# A minibinder against ribonuclease VapC

Our target is ribonuclease VapC from Candidatus Gottesmanbacteria: MFVDTNIFVDFLRGRDDAVSFFESHQTAVKTSVIVELELIDGLKSKRDIAVLQKHLFGLFDITIIQINDEISAKAESIFKDYRHSHGISINDSLIAATAISIGEPLITHNKKHFSFIRGFQSVNPY

Our starting design is a minibinder of 88 residues: MSDEEAMRELVERVVEILREAGVSEEDAERVREELRRRFSRMDGKKFKARLVQALFADSAEELVEFLADMLPDEEDLVERVRELVRRQ

Predicted structure:
């Protein structure tokens, strides 16, 4: 299960559906390093980064997918194809490229942000 | 890391946040004891999830509301902590 930022935000806000989602898929959850960085961007101190990494991602055994040459090239192509027509962001291009590279649909509440991308699927989990 | 080790780290972070918010050493120690006791008697995954949520609360006030949910039998303690945190 490849998971977008807003699913983690729901969990951190205590939404029961999100808690149940992570409990049901504990060893199968993956996310992007871009999602990790978006969560970190909302934190107030370096101390909280360690808590996020160790106790949120570690608690649910979440795999963090890094950006490699293939993902970078796919993100470049996606951004060139959709930036001016659909307003895709750099971060969303990298997240979508990661999902395509690993062959998994993106789990997100923001299907409209990604629905125009060919060869890509997104799923709203609850 | 073991579930017990992870729980202890999370509890210590909660207690540290409460002390920084001005909670007395006596009440902070009581919170530590009660959180550790609850962990030993219930499903650890759900309890740990609540601790993580409390640590990422936007404010000490919000953290205390997660504590109220985790410590339902400690109404007087939680209310003392809540009132002190609200004055900050």
């Amino acid at each position: 299960m490849f998971v977008d930022t807003n699913i983690f935000v729901d969990f951190l806000r205590g939404r029961d559906d999100a808690v149940s989602f992570f409990e049901s898929h504990q060893t199968a959850v993956k996310t992007s390093v871009i999602v990790e960085l978006e969560l970190i961007d909302g934190l107030k101190s370096k101390r909280d980064i360690a808590v996020l990494q160790k106790h949120l991602f570690g608690l649910f055994d979440i795999t963090i997918i890094q950006i490699n040459d293939e993902i970078s090239a796919k993100a470049e192509s996606i951004f060139k194809d959709y930036r001016h027509s659909h307003g895709i962001s750099i971060n969303d291009s990298l997240i979508a490229a990661t999902a395509i590279s690993i062959g998994e649909p993106l789990i997100t509440h923001n299907k409209k942000h990604f629905s125009f991308i060919r060869g890509f699927q997104s799923v709203n989990p609850y | 890391m073991s579930d017990e080790e992870a729980m202890r780290e999370l509890v210590e972070r909660v207690v540290e946040i409460l002390r920084e918010a001005g909670v007395s050493e006596e009440d902070a120690e009581r919170v530590r004891e009660e959180l550790r006791r609850r962990f030993s008697r219930m499903d650890g995954k759900k309890f740990k999830a609540r601790l993580v949520q409390a640590l990422f609360a936007d404010s000490a006030e919000e953290l205390v509301e997660f504590l109220a949910d985790m410590l339902p039998d400690e109404e007087d303690l939680v209310e003392r902590v809540r009132e002190l945190v609200r004055r900050q």

Every structure and binding outcome here is a computed prediction, and none comes from an experiment.

The site is mostly helical. The target offers hydrophobic side chains, including Phe11, Leu12, Val51, Leu52 and Leu59, alongside polar ones such as Gln26, Arg47, Lys54 and His55. The binder lays helix 3 across the hydrophobic surface, while its helix 1 meets Arg47, Lys54 and His55. Each candidate is made from the best design so far, which we call the reference, and is then compared with it.

## Helix 1, helix 3 and the polar rim

We begin with binder Glu20 to Gln, in helix 1. Predicted binding by this candidate resembles that of the reference. The glutamate only grazes target Arg47, and the glutamine has no lasting contact with the target. A charge this peripheral seems to contribute little, and the starting design remains the reference.

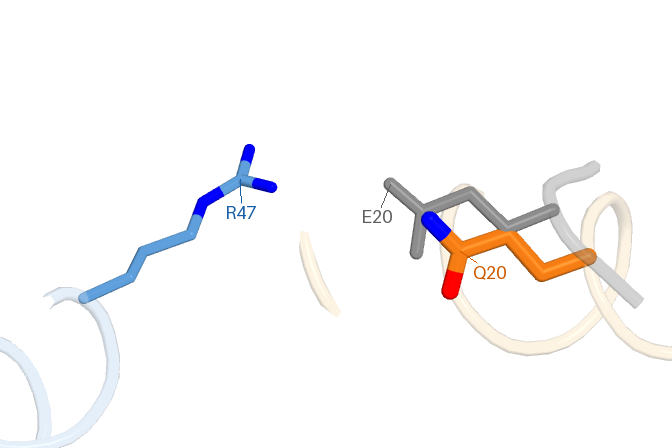
Binder Glu20 to Gln near target Arg47, with the old side chain in gray, the new one in orange and the target residue in blue. Throughout, dashed lines are the polar contacts of just the one model drawn; the text counts only contacts that most of the models share.

Next comes binder Glu9 to Asp, which, per the model, probably does not alter affinity. Glu9 forms a salt bridge with target Lys54 and a hydrogen bond to target His55. The shorter aspartate gives up the bridge, but keeps the hydrogen bond and rests against His55. Meanwhile, binder Arg13 moves its packing from target Arg47 to Val51. These gains and losses may cancel, and Glu9 stays.

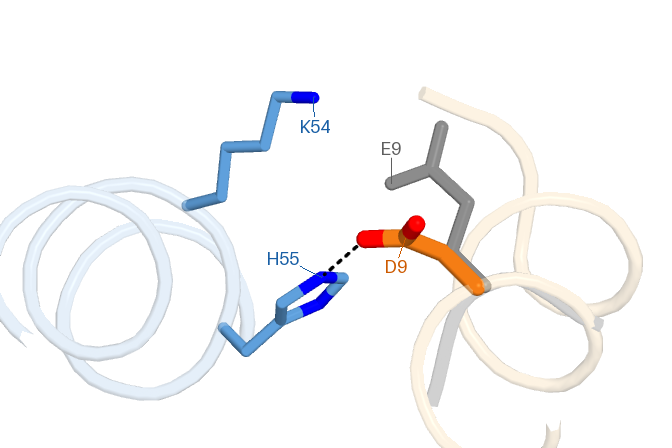
Binder Glu9 to Asp beside target Lys54 and His55.

Now take two binder mutations together, Met7 to Ala and Gln53 to Met. If both are made, the binder is expected to bind worse. Met7, in helix 1, has no regular partner on the target. Gln53, in helix 3, hydrogen-bonds to the backbone of target Phe11 and lies against Phe11 and Leu12. The candidate cannot be placed reliably on the target, so we have no new contacts to read and cannot tell which mutation is responsible. Neither is kept.

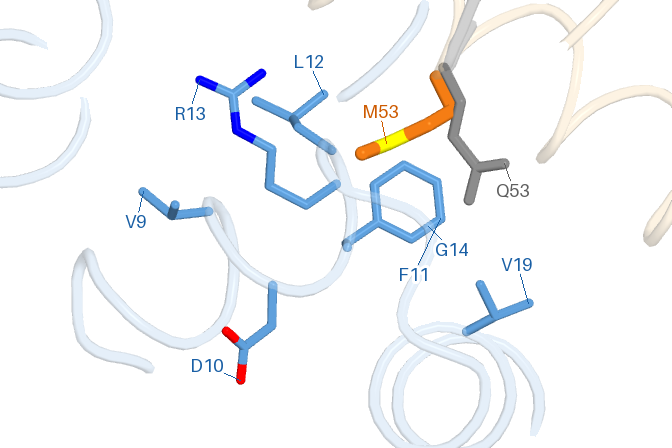
Binder Gln53 to Met, with the candidate laid onto the reference pose, near target Phe11, Leu12 and their neighbors.

Earlier in helix 3, we have binder Lys45 to Arg. According to the prediction, this candidate binds no differently from the reference. Both side chains lean on target Gln26 and hydrogen-bond to it, so one long, positive donor apparently substitutes for another. Lysine stays.

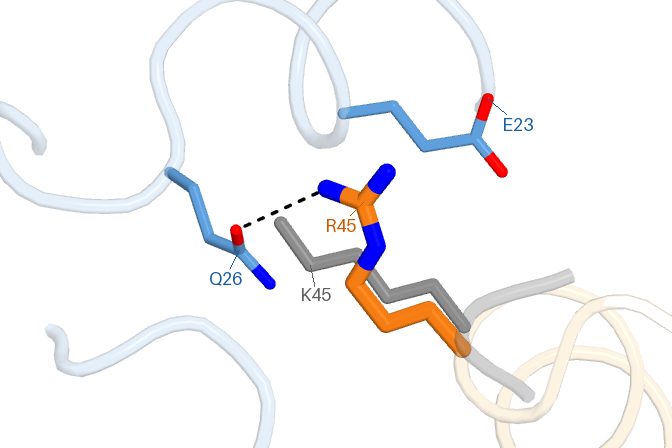
Binder Lys45 to Arg near target Glu23 and Gln26.

With binder Arg13 to Ile, in helix 1, computed binding comes out weaker than for the reference. Arg13 sits close to the like charge of target Arg47, so you might expect removing it to help. But it also packs against that residue, and a short, branched isoleucine may lack the reach. That is an inference, since the candidate's placement is uncertain. Arg13 stays.

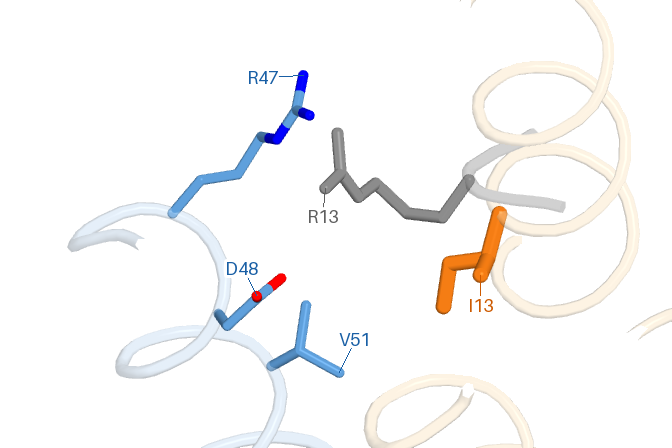
Binder Arg13 to Ile, with the candidate laid onto the reference pose, near target Arg47, Asp48 and Val51.

Back in helix 3, the mutation is binder Lys45 to Glu. Predicted affinity goes down. Lysine hydrogen-bonds to target Gln26, whereas glutamate yields no dependable arrangement of the complex. Since arginine is tolerated, this spot may prefer a positive donor to an acid, particularly with target Glu23 nearby. The reference is unchanged.

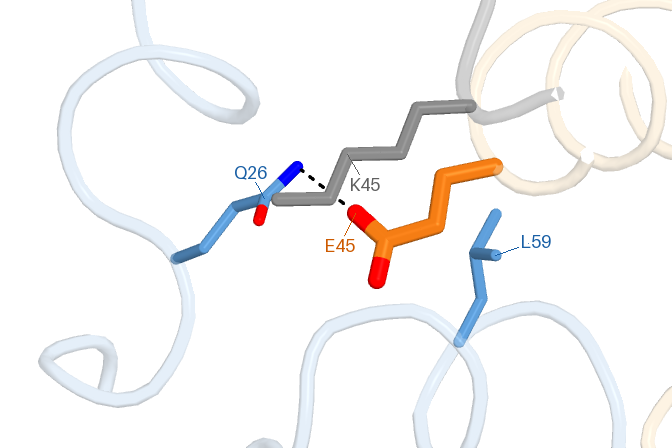
Binder Lys45 to Glu with target Gln26 and Leu59.

## Helix 4 and the amino terminus

In helix 4, we try binder Glu62 to Arg. Modelled binding is much like that of the reference. Glutamate just brushes target Arg13, while arginine hydrogen-bonds to that residue's backbone. The new bond brings no evident benefit, perhaps because water competes for it, and the mutation is not carried forward.

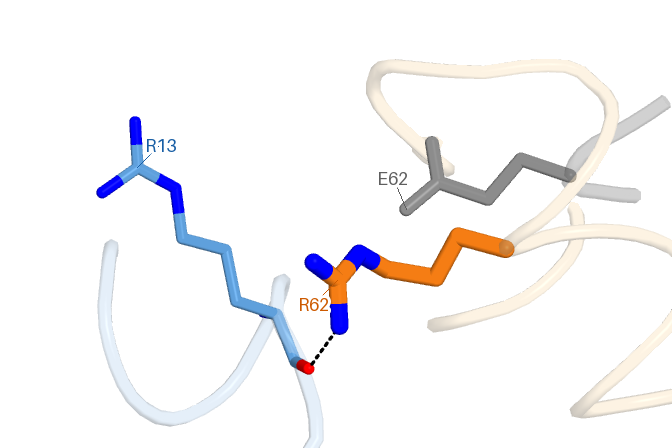
Binder Glu62 to Arg beside target Arg13.

The next candidate combines binder Asp3 to Pro with Asp69 to Arg. Per the model, the pair probably boosts affinity. Asp3 has no stable target contact, but proline, at the start of helix 1, settles against target Leu59. Position 69, in helix 4, has no steady partner before or after.

The whole pose also shifts. Binder Met1 gains packing on target His55, binder Ala6 meets target Leu59, and binder Lys48 hydrogen-bonds to target Gln26. In exchange, binder Leu10 leaves His55, binder Glu16 loses its salt bridge to target Arg47, and binder Lys45 loses its hydrogen bond to Gln26. A nonpolar ring plausibly suits leucine better than an acid does, but neither mutation is tested alone. Both enter the new reference.

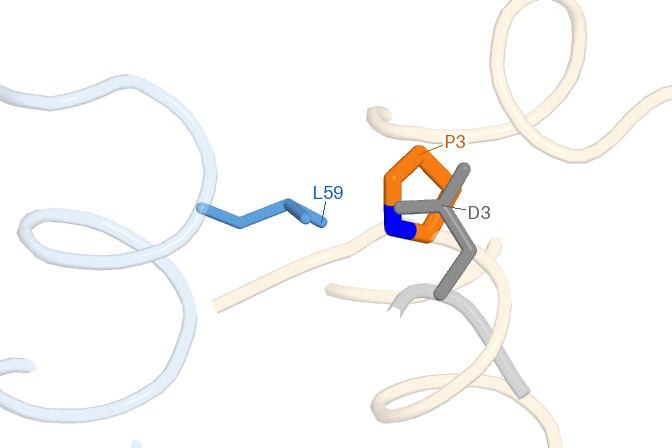
Binder Asp3 to Pro beside target Leu59.

## Helix 3 and its neighbors

Consider binder Arg50 to Phe, in helix 3. If this mutation is made, the binder is predicted to bind worse. In the reference, Arg50 forms a salt bridge with target Asp16. Phenylalanine cannot pair with that charge and finds no lasting contact of its own, which likely explains the loss. Arg50 stays.

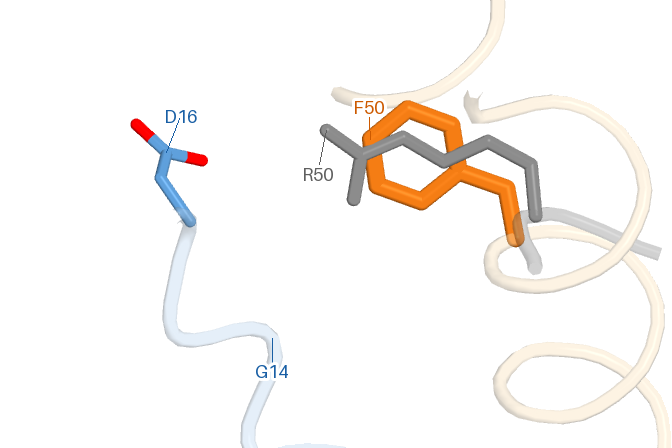
Binder Arg50 to Phe near target Gly14 and Asp16.

Further along is binder Leu55 to Met. According to the prediction, this candidate binds better than the reference. Both residues make a backbone hydrogen bond to target Arg47 and lie against target His55, but methionine also reaches target Val51. Its longer, flexible chain seems to cover more nonpolar surface, although binder Glu9 stops packing against His55. Met55 joins the reference.

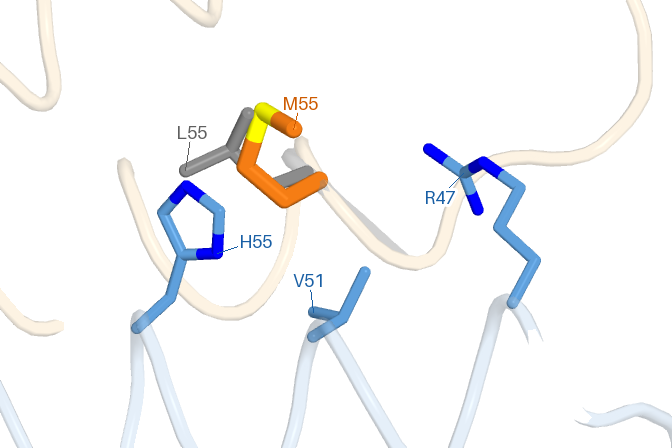
Binder Leu55 to Met among target Arg47, Val51 and His55.

With binder Ala6 to Arg and Phe56 to Arg together, computed binding comes out far weaker than for the reference. Ala6 touches target Leu59, and Phe56 nestles among target Leu12, Asp48, Val51 and Leu52. The candidate has no trustworthy pose. Both mutations bring a bulky charge to largely hydrophobic surface, where shedding water would be costly, so either could be responsible. Both are dropped.

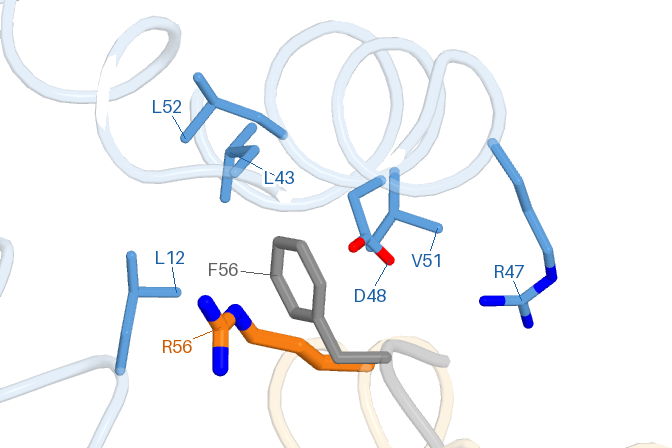
Binder Phe56 to Arg among target Leu12, Leu43, Arg47, Asp48, Val51 and Leu52.

Helix 1 supplies another pair, binder Pro3 to Asp and Glu9 to Arg. Predicted affinity falls. Position 3 trades its packing on target Leu59 for a place near the like charge of target Glu23. Position 9 loses its salt bridge to target Lys54 and its hydrogen bond to His55, and the arginine only skims His55 and Leu59.

Elsewhere, binder Lys48 lets go of Leu59 and binder Met55 leaves target Val51, while backbone hydrogen bonds appear from binder Lys48 to target Glu23 and from binder Ala57 to target Arg47. Each mutation has a plausible cost, and we cannot separate them. Pro3 and Glu9 remain.

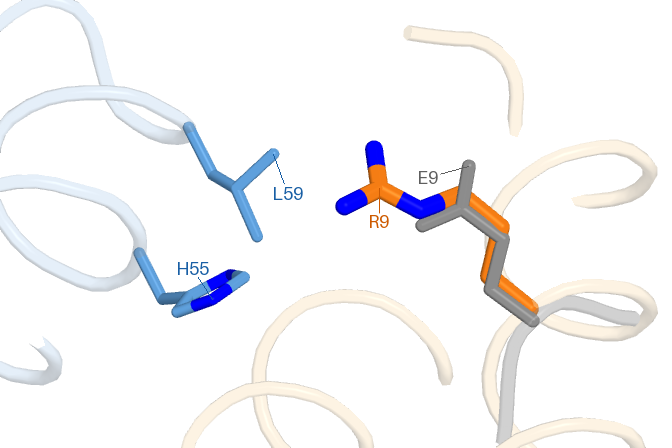
Binder Glu9 to Arg, with the reference binder laid onto the new pose, near target His55 and Leu59.

In the loop after helix 3, we have binder Asp58 to Asn. Predicted binding resembles that of the reference. Aspartate forms a salt bridge with target Arg47 but also sits near the negative charge of target Asp48. Neutral asparagine hydrogen-bonds to both. Removing an attraction and a repulsion together seems to be an even trade, and Asp58 stays.

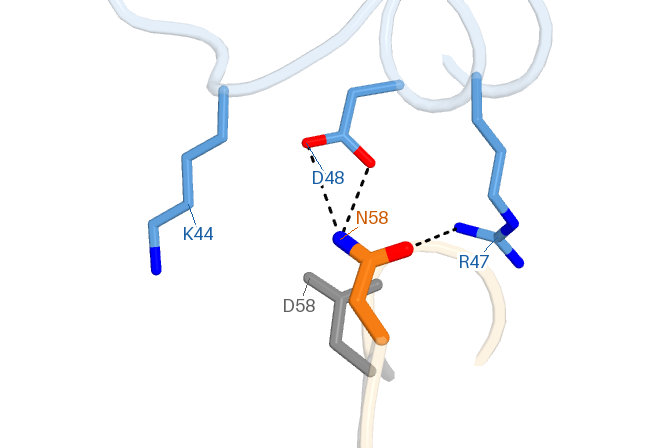
Binder Asp58 to Asn near target Lys44, Arg47 and Asp48.

## Around target Phe11 and Phe60, and beyond the site

Now we come to binder Ala49 to Met, in helix 3. Per the model, this probably lowers affinity by a large margin. Alanine fits against target Phe11 and Glu23, with a backbone hydrogen bond to Glu23. Methionine touches Phe11 and target Val19 but loses the Glu23 contacts. Its bulk may keep the helix from seating closely, and it is not retained.

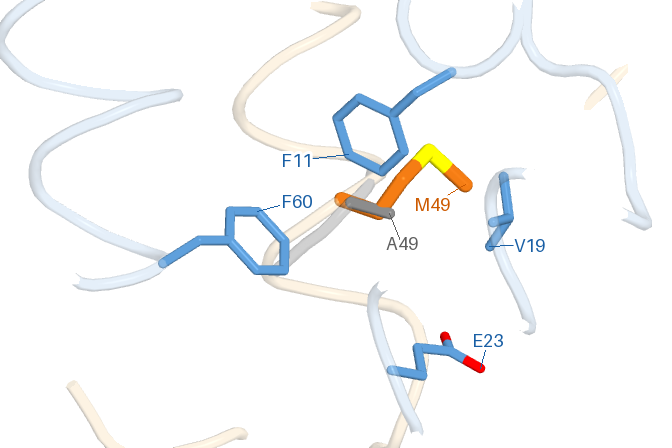
Binder Ala49 to Met among target Phe11, Val19, Glu23 and Phe60.

At the same position, take binder Ala49 to Ser. With this mutation, the binder is expected to bind about equally well. Serine lies against target Phe11 and Val19, preserves the backbone hydrogen bond to target Glu23 and adds a side-chain bond to it. Taken together, these results suggest that size matters more here than polarity. Alanine stays.

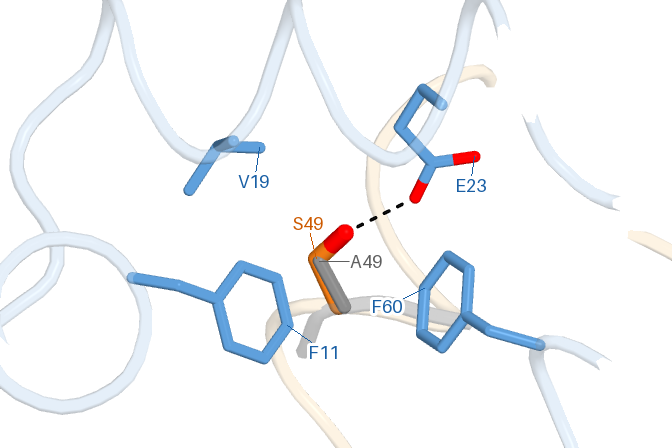
Binder Ala49 to Ser among target Phe11, Val19, Glu23 and Phe60.

Next door is binder Lys48 to Glu. According to the prediction, this candidate binds far worse than the reference. Lysine stretches along target Leu59 and Phe60 and hydrogen-bonds to the Leu59 backbone. Glutamate is shorter and cannot donate to a backbone carbonyl. That is a likely reason, though the candidate's pose is too uncertain to confirm it. Lys48 stays.

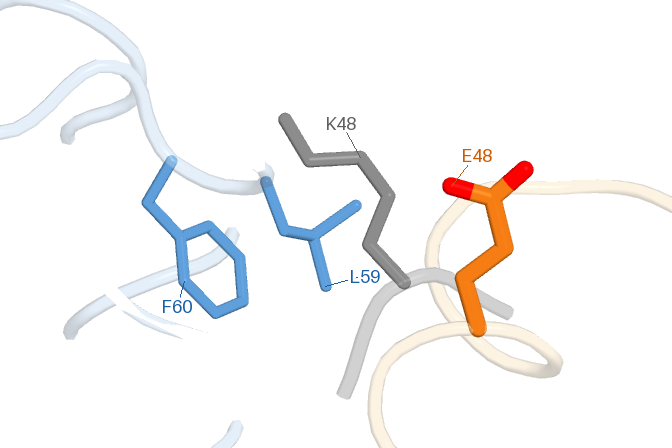
Binder Lys48 to Glu beside target Leu59 and Phe60.

With binder Gln53 to Leu, modelled binding comes out stronger than for the reference. In the current pose, glutamine offers a hydrogen bond to the backbone of target Phe11. Leucine replaces that bond with packing against target Phe11 and Leu12, a natural match for a nonpolar side chain. Recall that methionine here accompanies a loss, but with a second mutation and on an earlier reference, so we cannot assume that any hydrophobic residue will do. Leu53 joins the reference.

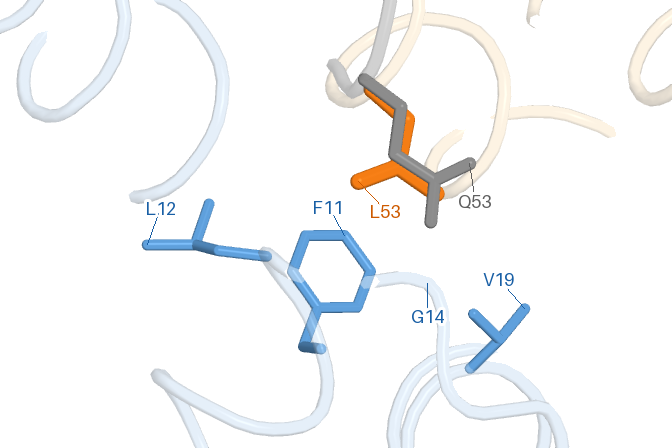
Binder Gln53 to Leu among target Phe11, Leu12, Gly14 and Val19.

In a binder loop, the mutation is Leu71 to Met. Predicted affinity stays about the same. Neither side chain holds a contact with the target, which fits the lack of an effect. Leucine is retained.

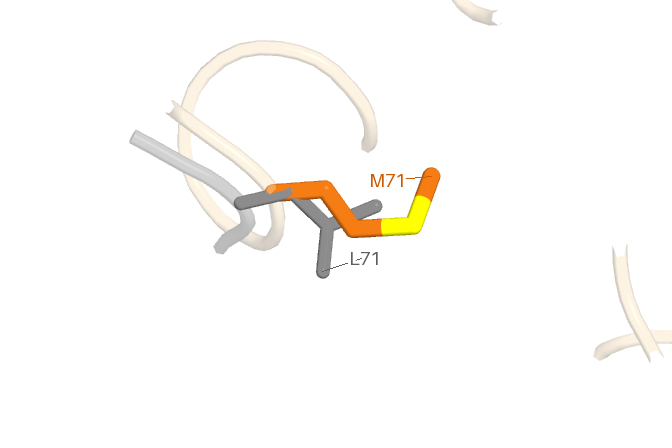
Binder Leu71 to Met, with no target residue close enough to be drawn.

## The interface as a whole

The best design carries binder Asp3 to Pro, Gln53 to Leu, Leu55 to Met and Asp69 to Arg. It is predicted to bind far better than the starting design, and its interface is modelled with confidence.

Here is its sequence: MSPEEAMRELVERVVEILREAGVSEEDAERVREELRRRFSRMDGKKFKARLVLAMFADSAEELVEFLARMLPDEEDLVERVRELVRRQ

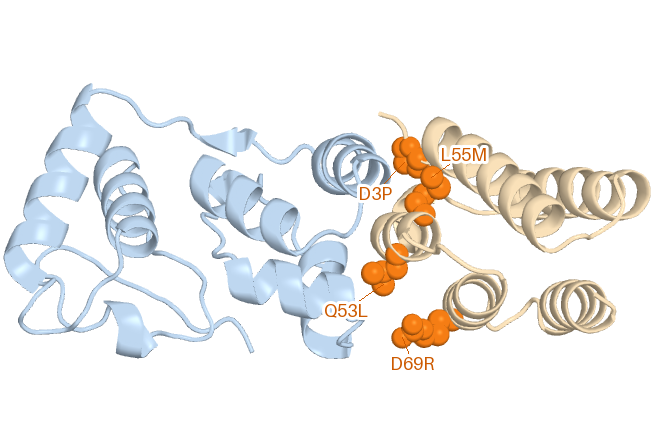
The whole final complex, with the target in pale blue, the binder in pale orange and the side chains that differ from the start as orange spheres.

So what does this target want? The predictions favor a hydrophobic face on binder helix 3. That means leucine at 53 against target Phe11 and Leu12, methionine at 55 reaching target Val51 and His55, and phenylalanine at 56 among target Leu12, Val51 and Leu52. Binder Leu51 and Val52 complete that face, though neither is varied. Binder position 49 appears to need a small residue, alanine or serine, and position 48 suits a long donor such as lysine that can reach the target's Leu59 backbone.

Around that core, the predictions favor compact nonpolar residues, binder Pro3 and Ala6, against target Leu59, and an acid at binder position 9 facing target Lys54 and His55. Those preferences, like the one for Phe56, rest largely on paired mutations. Single mutations support keeping binder Arg13 and Arg50, while the substitutions tried at binder positions 20, 58, 62 and 71 make little difference.

The predictions argue against bulk at binder position 49, an acid at 48 or, in the starting pose, at 45, and swapping the arginines at 13 and 50 for hydrophobic residues. They also suggest keeping new charges off the binder positions that pack against the target's hydrophobic patch.